A lysine reaches out from a helix, offering a positive charge at its tip and a long hydrocarbon stem beneath. It belongs to our target, the UPF0102 protein CVU49_06360 from Candidatus Cloacimonadota, and our binder is a nanobody. Every structure and outcome here is computed, with no measured affinity behind it.

Here is the target: MDKPIPNTLFKTGEKIAQAYLASHGYLILSNNFRRRTGEIDIIARTENTLVFVEVKTRSYHSINSALANVGYTKQKKISITAIEYINQFAELGNLQTRFDVIVVFYNSREDNYSVKHFIDAFLPVCDD

And here is the starting nanobody: QVQLQESGGGLVQAGGSLRLSCAVSGSNFRFVIMDWYRQAPGKQRELVASLLTPDRTDYADSVKGRFTITRDNAKNTVYLQMNSLKPEDTAVYYCHAIIASREDLGTYNQYWGQGTQVTVSS

Co-folded model of the target and the binder:
């Protein structure tokens, strides 16, 4: 049986992250939300919190929390794009916001995936 | 033990239709990501359609508007309805599932069917 090819692995990671969030009670509002300002992989809601999620897919495990790091430029793009989303759906304006990272690890030995969810991985970056 | 069994492939004239079925046994269907992939001779395996829980679908650009993925939770079966078939759709079609482990939450196992041949003649 053929294993997934690398580009398929990348797309599979985003699907697994959505399934993980849904199984943990999150409502998935949007995926692959794109504007000229940037893109957000998953937008979800839990209670009164709107959650903007960056998904990373890796082939090896690491215990190092540095895996949750999102570069400053990308944090800024995600933050600005999150504002674009909120402005388009005015009923969301009173929700708290949170920026998470989900890392999906592909284990080639077991031919399976594991998920690490880093809640509140960065604060919004909104400036000029 | 999770098993996937495909059926419904065959030979069809261009413009025709086929419905592929993938029966899933040994798992709770509600927590499953179900995909259809295809592999034409000399090409890499490509995603054709994806069914996410809850009820989100996605399609390759080459099949949008012609193919539809659906599910029947009572029968633990996923379908691929293929309409307006073209010779370029000729491939082996594989059912693929990703299922959350019940023993080790946060772990997702994947399963592949054996494949079913679809041949579209001019």

We number sequentially along each chain, without an antibody scheme, and mutations are always in the binder. That lysine is target Lys15, and it forms a salt bridge with binder Asp35. Binder Ile33, Leu52 and Ile98 rest on the same helix, while the third binding loop, CDR3, pairs with a strand at target Tyr113 and Val115. This design is our running best as we begin.

Benchmarked against it, the variant with Asp35Thr and Leu52Phe ranks about equally for predicted binding. In CDR1, threonine gives up the salt bridge to target Lys15; in CDR2, phenylalanine still touches that lysine but leaves target Gln18. Binder Asp58 now pairs with the lysine, which may compensate. We keep neither mutation.

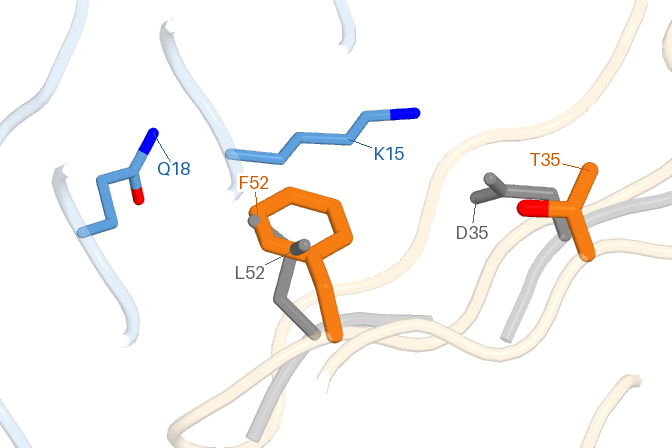
Leu52Phe and Asp35Thr beside target Lys15 and Gln18, with old side chains gray, new ones orange and target residues blue. The close-ups each come from a single predicted structure, whose polar contacts are dashed; the text counts only contacts that most of the models share.

Take Ile33Leu, Ser50Arg and Thr107Arg; the computed verdict is detrimental. Binder Ile33 covers target Lys15, Ile16 and Ala19, whereas leucine holds only the alanine. Both arginines replace marginal contacts: binder Arg50 hydrogen-bonds to target Gln18, and binder Arg107 pairs with target Glu110. Plausibly these gains cannot repay the poorer helix packing and the lost hydrogen bond from binder Arg56 to target Asn31.

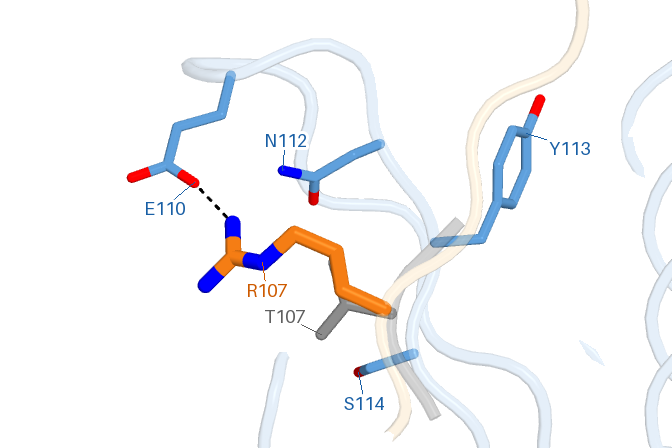
Thr107Arg with target Glu110, Asn112, Tyr113 and Ser114.

Leu52Asp with Tyr108Asp is predicted to render the binder far less potent than the running best. Binder Leu52 normally lies against target Lys15 and Gln18, and the ring of binder Tyr108, in CDR3, sits among target Ile16, Tyr20 and Val115. The variant cannot be placed reliably, so we can only infer that short, charged side chains suit these packing roles poorly.

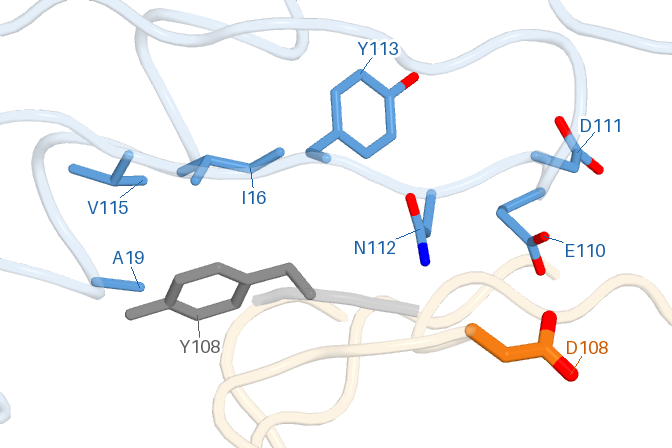
Tyr108Asp laid onto the earlier pose, near target Ile16, Ala19, Tyr113 and Val115.

The binder with Leu52Trp, Arg56Tyr and Tyr108Asp is a far weaker predicted hit than the running best. Again, no dependable complex emerges. Aromatic rings in CDR2 bring no rescue, and suspicion falls on the shared aspartate, which would have to shed water to enter a hydrophobic patch.

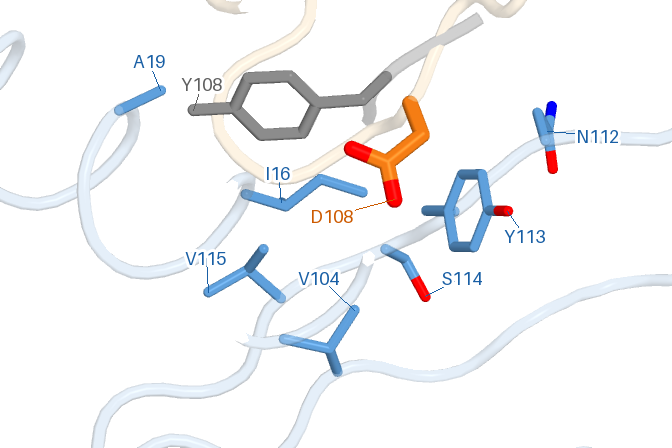
Tyr108Asp superimposed on the earlier pose, with target Ile16, Ala19, Tyr113 and Val115.

Set against the running best, the variant with Ser50Gly and Arg56Tyr ranks lower for predicted binding. Binder position 56 trades its hydrogen bond to target Asn31 for packing against target Lys15 and Gln18. Glycine, like the serine it replaces, only grazes the lysine. The cost could lie in the lost bond or a more flexible CDR2.

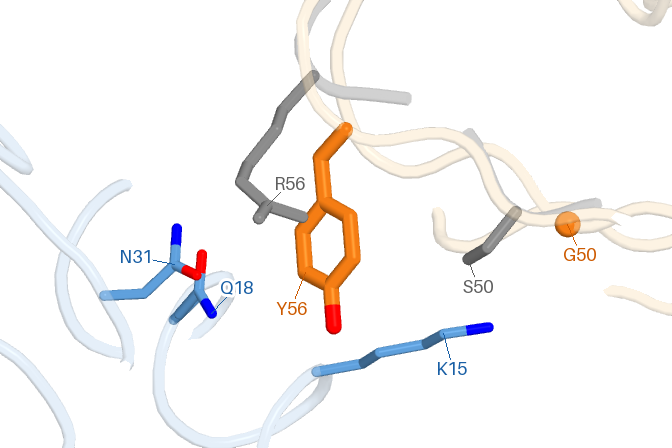
Arg56Tyr and Ser50Gly with target Lys15, Gln18 and Asn31.

For Arg56Trp with Gly106Ala, the computed verdict is inconsequential. Tryptophan leans on target Asn31 where arginine made a hydrogen bond. In CDR3, alanine preserves glycine's bond to target Val115, understandably, since it runs from backbone to backbone. The starting design stays in place.

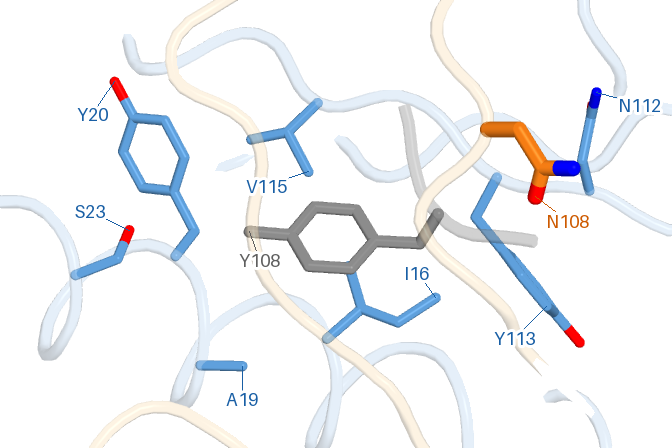
Tyr108Asn among target Ile16, Tyr20, Tyr113 and Val115.

That comparison belongs after another, so take Leu52Asn with Tyr108Asn in its proper turn: the pair is expected to render the binder far less potent than the running best. The variant has no trustworthy placement on the target. Asparagine is neutral, so charge alone seems an insufficient explanation at these binder positions; losing the leucine and the ring probably matters too.

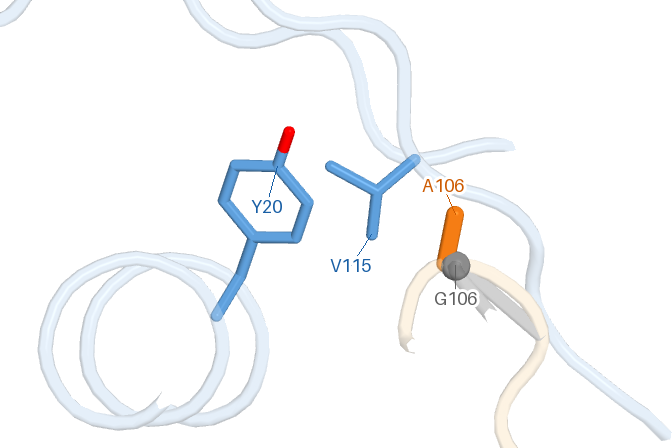
Gly106Ala with target Tyr20 and Val115.

The binder with Thr107Val and Tyr108Arg is a far weaker hit in the predictions. Binder Thr107 only brushes the target strand, whereas its neighbor bridges strand and helix. No reliable pose remains to inspect, but arginine, though long, is presumably a poor substitute for a flat ring against target Ile16, Tyr20 and Val115.

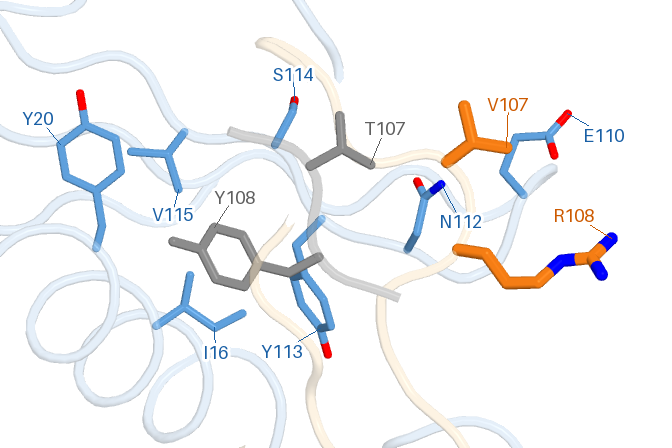
Tyr108Arg and Thr107Val laid onto the earlier pose, near target Ile16, Tyr20, Asn112 and Val115.

Benchmarked against the running best, the variant with Asp55Thr and Leu105Asp ranks higher for predicted binding. Neither position, in CDR2 and CDR3 respectively, holds a steady target contact before or after, so the contacts do not explain the gain. We carry both mutations forward.

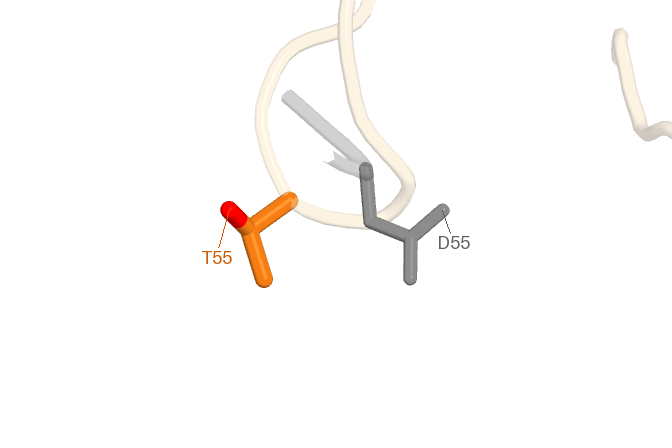
Asp55Thr, with no target residue close enough to draw.

Now Leu52Ile, Asp58Glu and Ile98Thr; the computed verdict is beneficial. In the running best, binder Leu52 touches target Gln18, and isoleucine reaches target Lys15 as well. The longer binder Glu58 hydrogen-bonds to target Asn31, where aspartate merely skimmed the lysine, and binder Thr98 keeps the contact with target Ile16. The pose also shifts, bringing binder Thr53 onto target Ala22 and binder Arg56 onto target Ile28. Better overall seating may be the reason, and all three mutations join the running best.

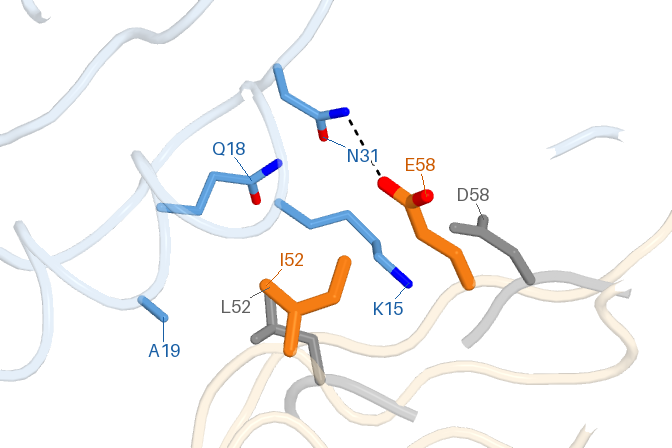
Leu52Ile and Asp58Glu with target Lys15, Gln18, Ala19 and Asn31.

Ile99Leu with Thr107Leu is predicted to leave the binder about as potent as the running best. Binder position 99 stays out of contact, while the larger Leu107 settles on target Asn112 and binder Asp105 bonds to target His24. However, binder Phe31 leaves target Ser23, and binder Thr98 leaves target Ile16. Gains and losses may cancel, and we set the variant aside.

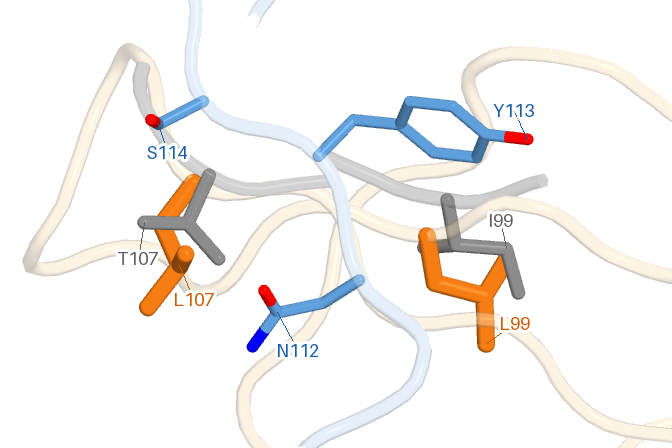
Thr107Leu and Ile99Leu with target Asn112, Tyr113 and Ser114.

The binder with Ile33Met, Asp35Asn and Asn109Ser is a far weaker predicted hit. Methionine loses target Ala19, neutral asparagine loses the salt bridge to target Lys15, and the shorter serine loses the hydrogen bond to target Asn112. Binder Glu58 takes up the lysine, apparently without making good the combined damage.

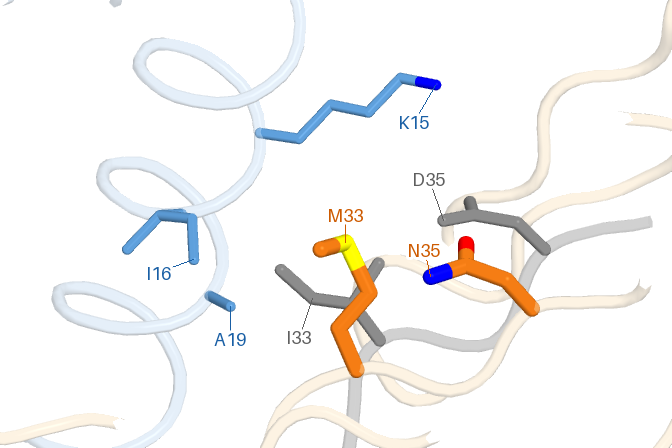
Ile33Met and Asp35Asn with target Lys15, Ile16 and Ala19.

Compared with the running best, the variant with Asp35Gln and Tyr108Arg ranks far lower for predicted binding. It removes both the charge facing target Lys15 and the ring in the hydrophobic patch. The resulting pose is too uncertain to read, and we cannot divide the blame.

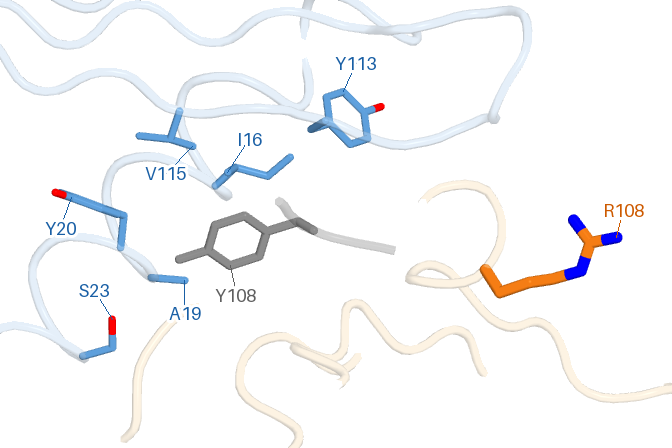
Tyr108Arg overlaid on the earlier pose, among target Ile16, Tyr20, Tyr113 and Val115.

Consider Ile52Asp, Asp104Leu and Tyr108Trp; the computed verdict is severely detrimental. Tryptophan retains target Ile16 and Tyr20 and the backbone bond to target Tyr113, but exchanges target Val115 for Ala19. Binder Asp52 scarcely reaches the helix, and binder Thr53 and Arg56 lose their packing, while position 104 gives up only a faint touch on target His24. An aromatic ring seems enough to preserve a pose, yet its altered fit, the loosened CDR2, or both may be costly.

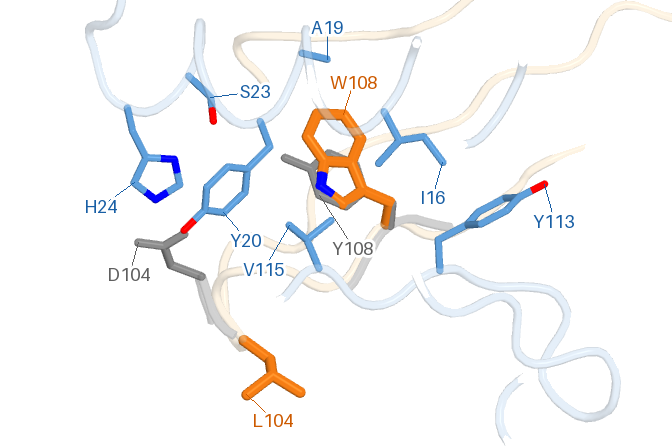
Tyr108Trp and Asp104Leu with target Ile16, Ala19, Tyr20, His24 and Val115.

Asp35Tyr with Asp104Tyr is expected to make the binder less potent than the running best. Binder Tyr35 lies against target Lys15 but cannot balance its charge, and binder Tyr104 finds no steady partner. The lysine pairs with binder Glu58 instead, losing its hydrogen bond to binder Ser50 and its contact with binder Ile33. The bulky ring probably disturbs that arrangement.

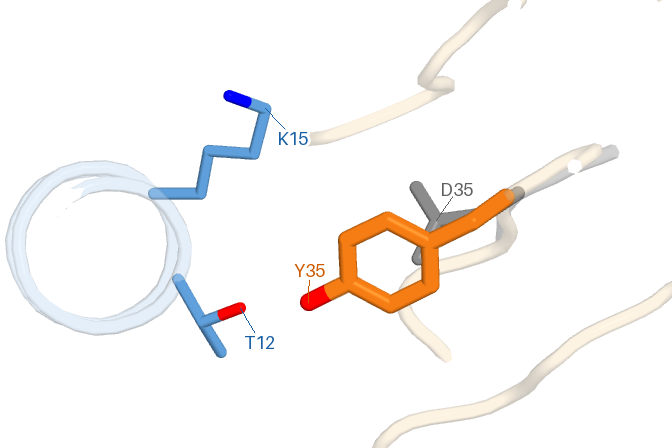
Asp35Tyr with target Thr12 and Lys15.

The binder with Asp35Asn, Ser50Ile and Gly106Pro is a far weaker hit by computation. Target Lys15 loses its salt bridge to binder position 35 and its hydrogen bond to position 50, receiving a greasy neighbor and again turning to binder Glu58. Proline keeps the backbone bond to target Val115, so the lysine's surroundings are the likelier cause, though loop strain remains possible.

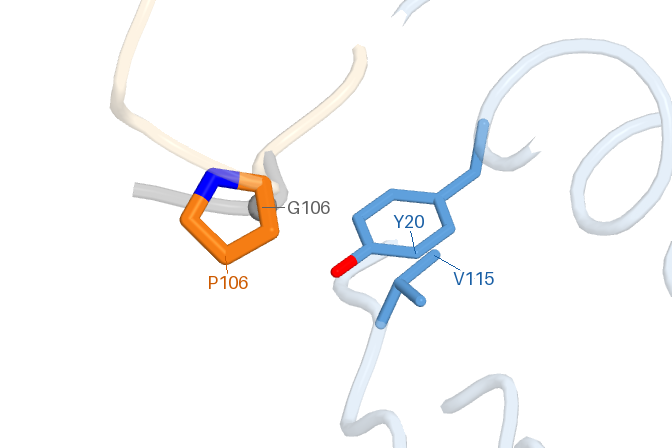
Gly106Pro with target Tyr20 and Val115.

Benchmarked against the running best, the variant with Val32Ala and Thr107Leu ranks higher for predicted binding. Leucine again rests on target Asn112, which threonine only brushed. Binder Asp105 bonds to target His24, binder Tyr108 bonds to the backbone of target Tyr20, and binder Thr53 reaches target Gln18. Binder position 32, in CDR1, has no steady contact either way. Since the same leucine merely tied alongside Ile99Leu, the alanine may help indirectly, or Ile99Leu may have masked a gain. We keep both mutations.

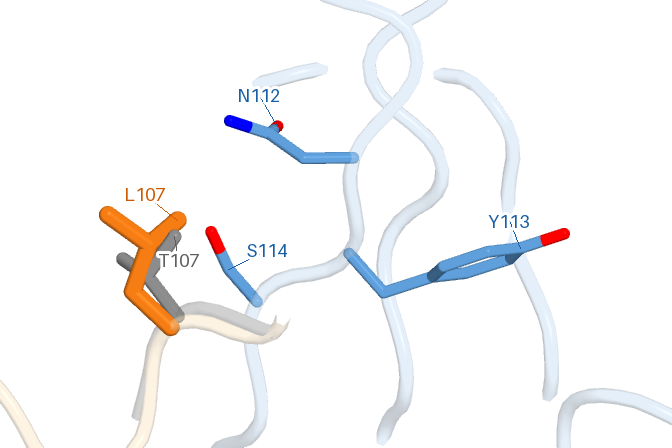
Thr107Leu with target Asn112, Tyr113 and Ser114.

The overall best therefore carries Val32Ala, Leu52Ile, Asp55Thr, Asp58Glu, Ile98Thr, Leu105Asp and Thr107Leu. Its predicted binding is far better than that of the starting design, and its interface is modelled with confidence.

Here is its sequence: QVQLQESGGGLVQAGGSLRLSCAVSGSNFRFAIMDWYRQAPGKQRELVASLITPTRTEYADSVKGRFTITRDNAKNTVYLQMNSLKPEDTAVYYCHATIASREDDGLYNQYWGQGTQVTVSS

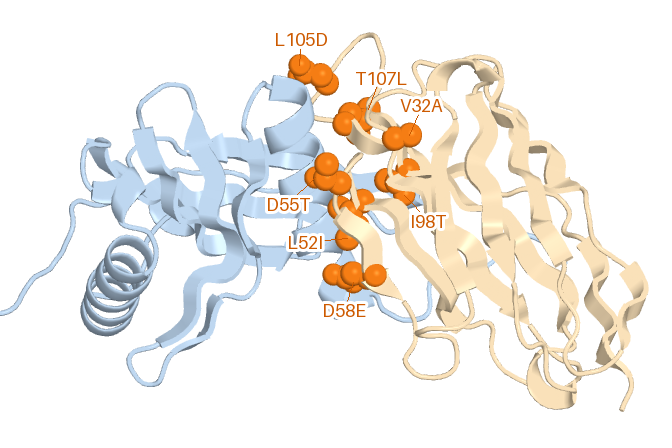
The whole final complex, with the target pale blue, the binder pale orange and side chains that differ from the start as orange spheres.

So what does this target want? The predictions favor tyrosine at binder position 108, against target Ile16, Tyr20 and Val115. Every variant replacing it fares far worse, although none changes it alone. Around it, they favor a CDR3 that pairs its backbone with the target strand, with binder Leu107 and Asn109 at target Asn112 and binder Asp105 at target His24.

On the helix, they favor branched hydrophobic residues, binder Ile33 and Ile52, along the stem of target Lys15, with acidic Asp35 and small, polar Ser50 from the binder at its tip. Replacing that aspartate is tolerated once, with binder Asp58 stepping in, but Glu58 never rescues a variant in the same way. Long charged side chains suit the rim, where binder Arg56 ends up bonding to target Gln18 and Asn31, and binder Glu58 pairs with target Lys11.

Bearing in mind that these mutations come in groups, the predictions advise against putting aspartate or asparagine at binder position 52, crowding the lysine with bulk at 35 or 50, reshaping the isoleucine at 33, and above all giving up the tyrosine at 108.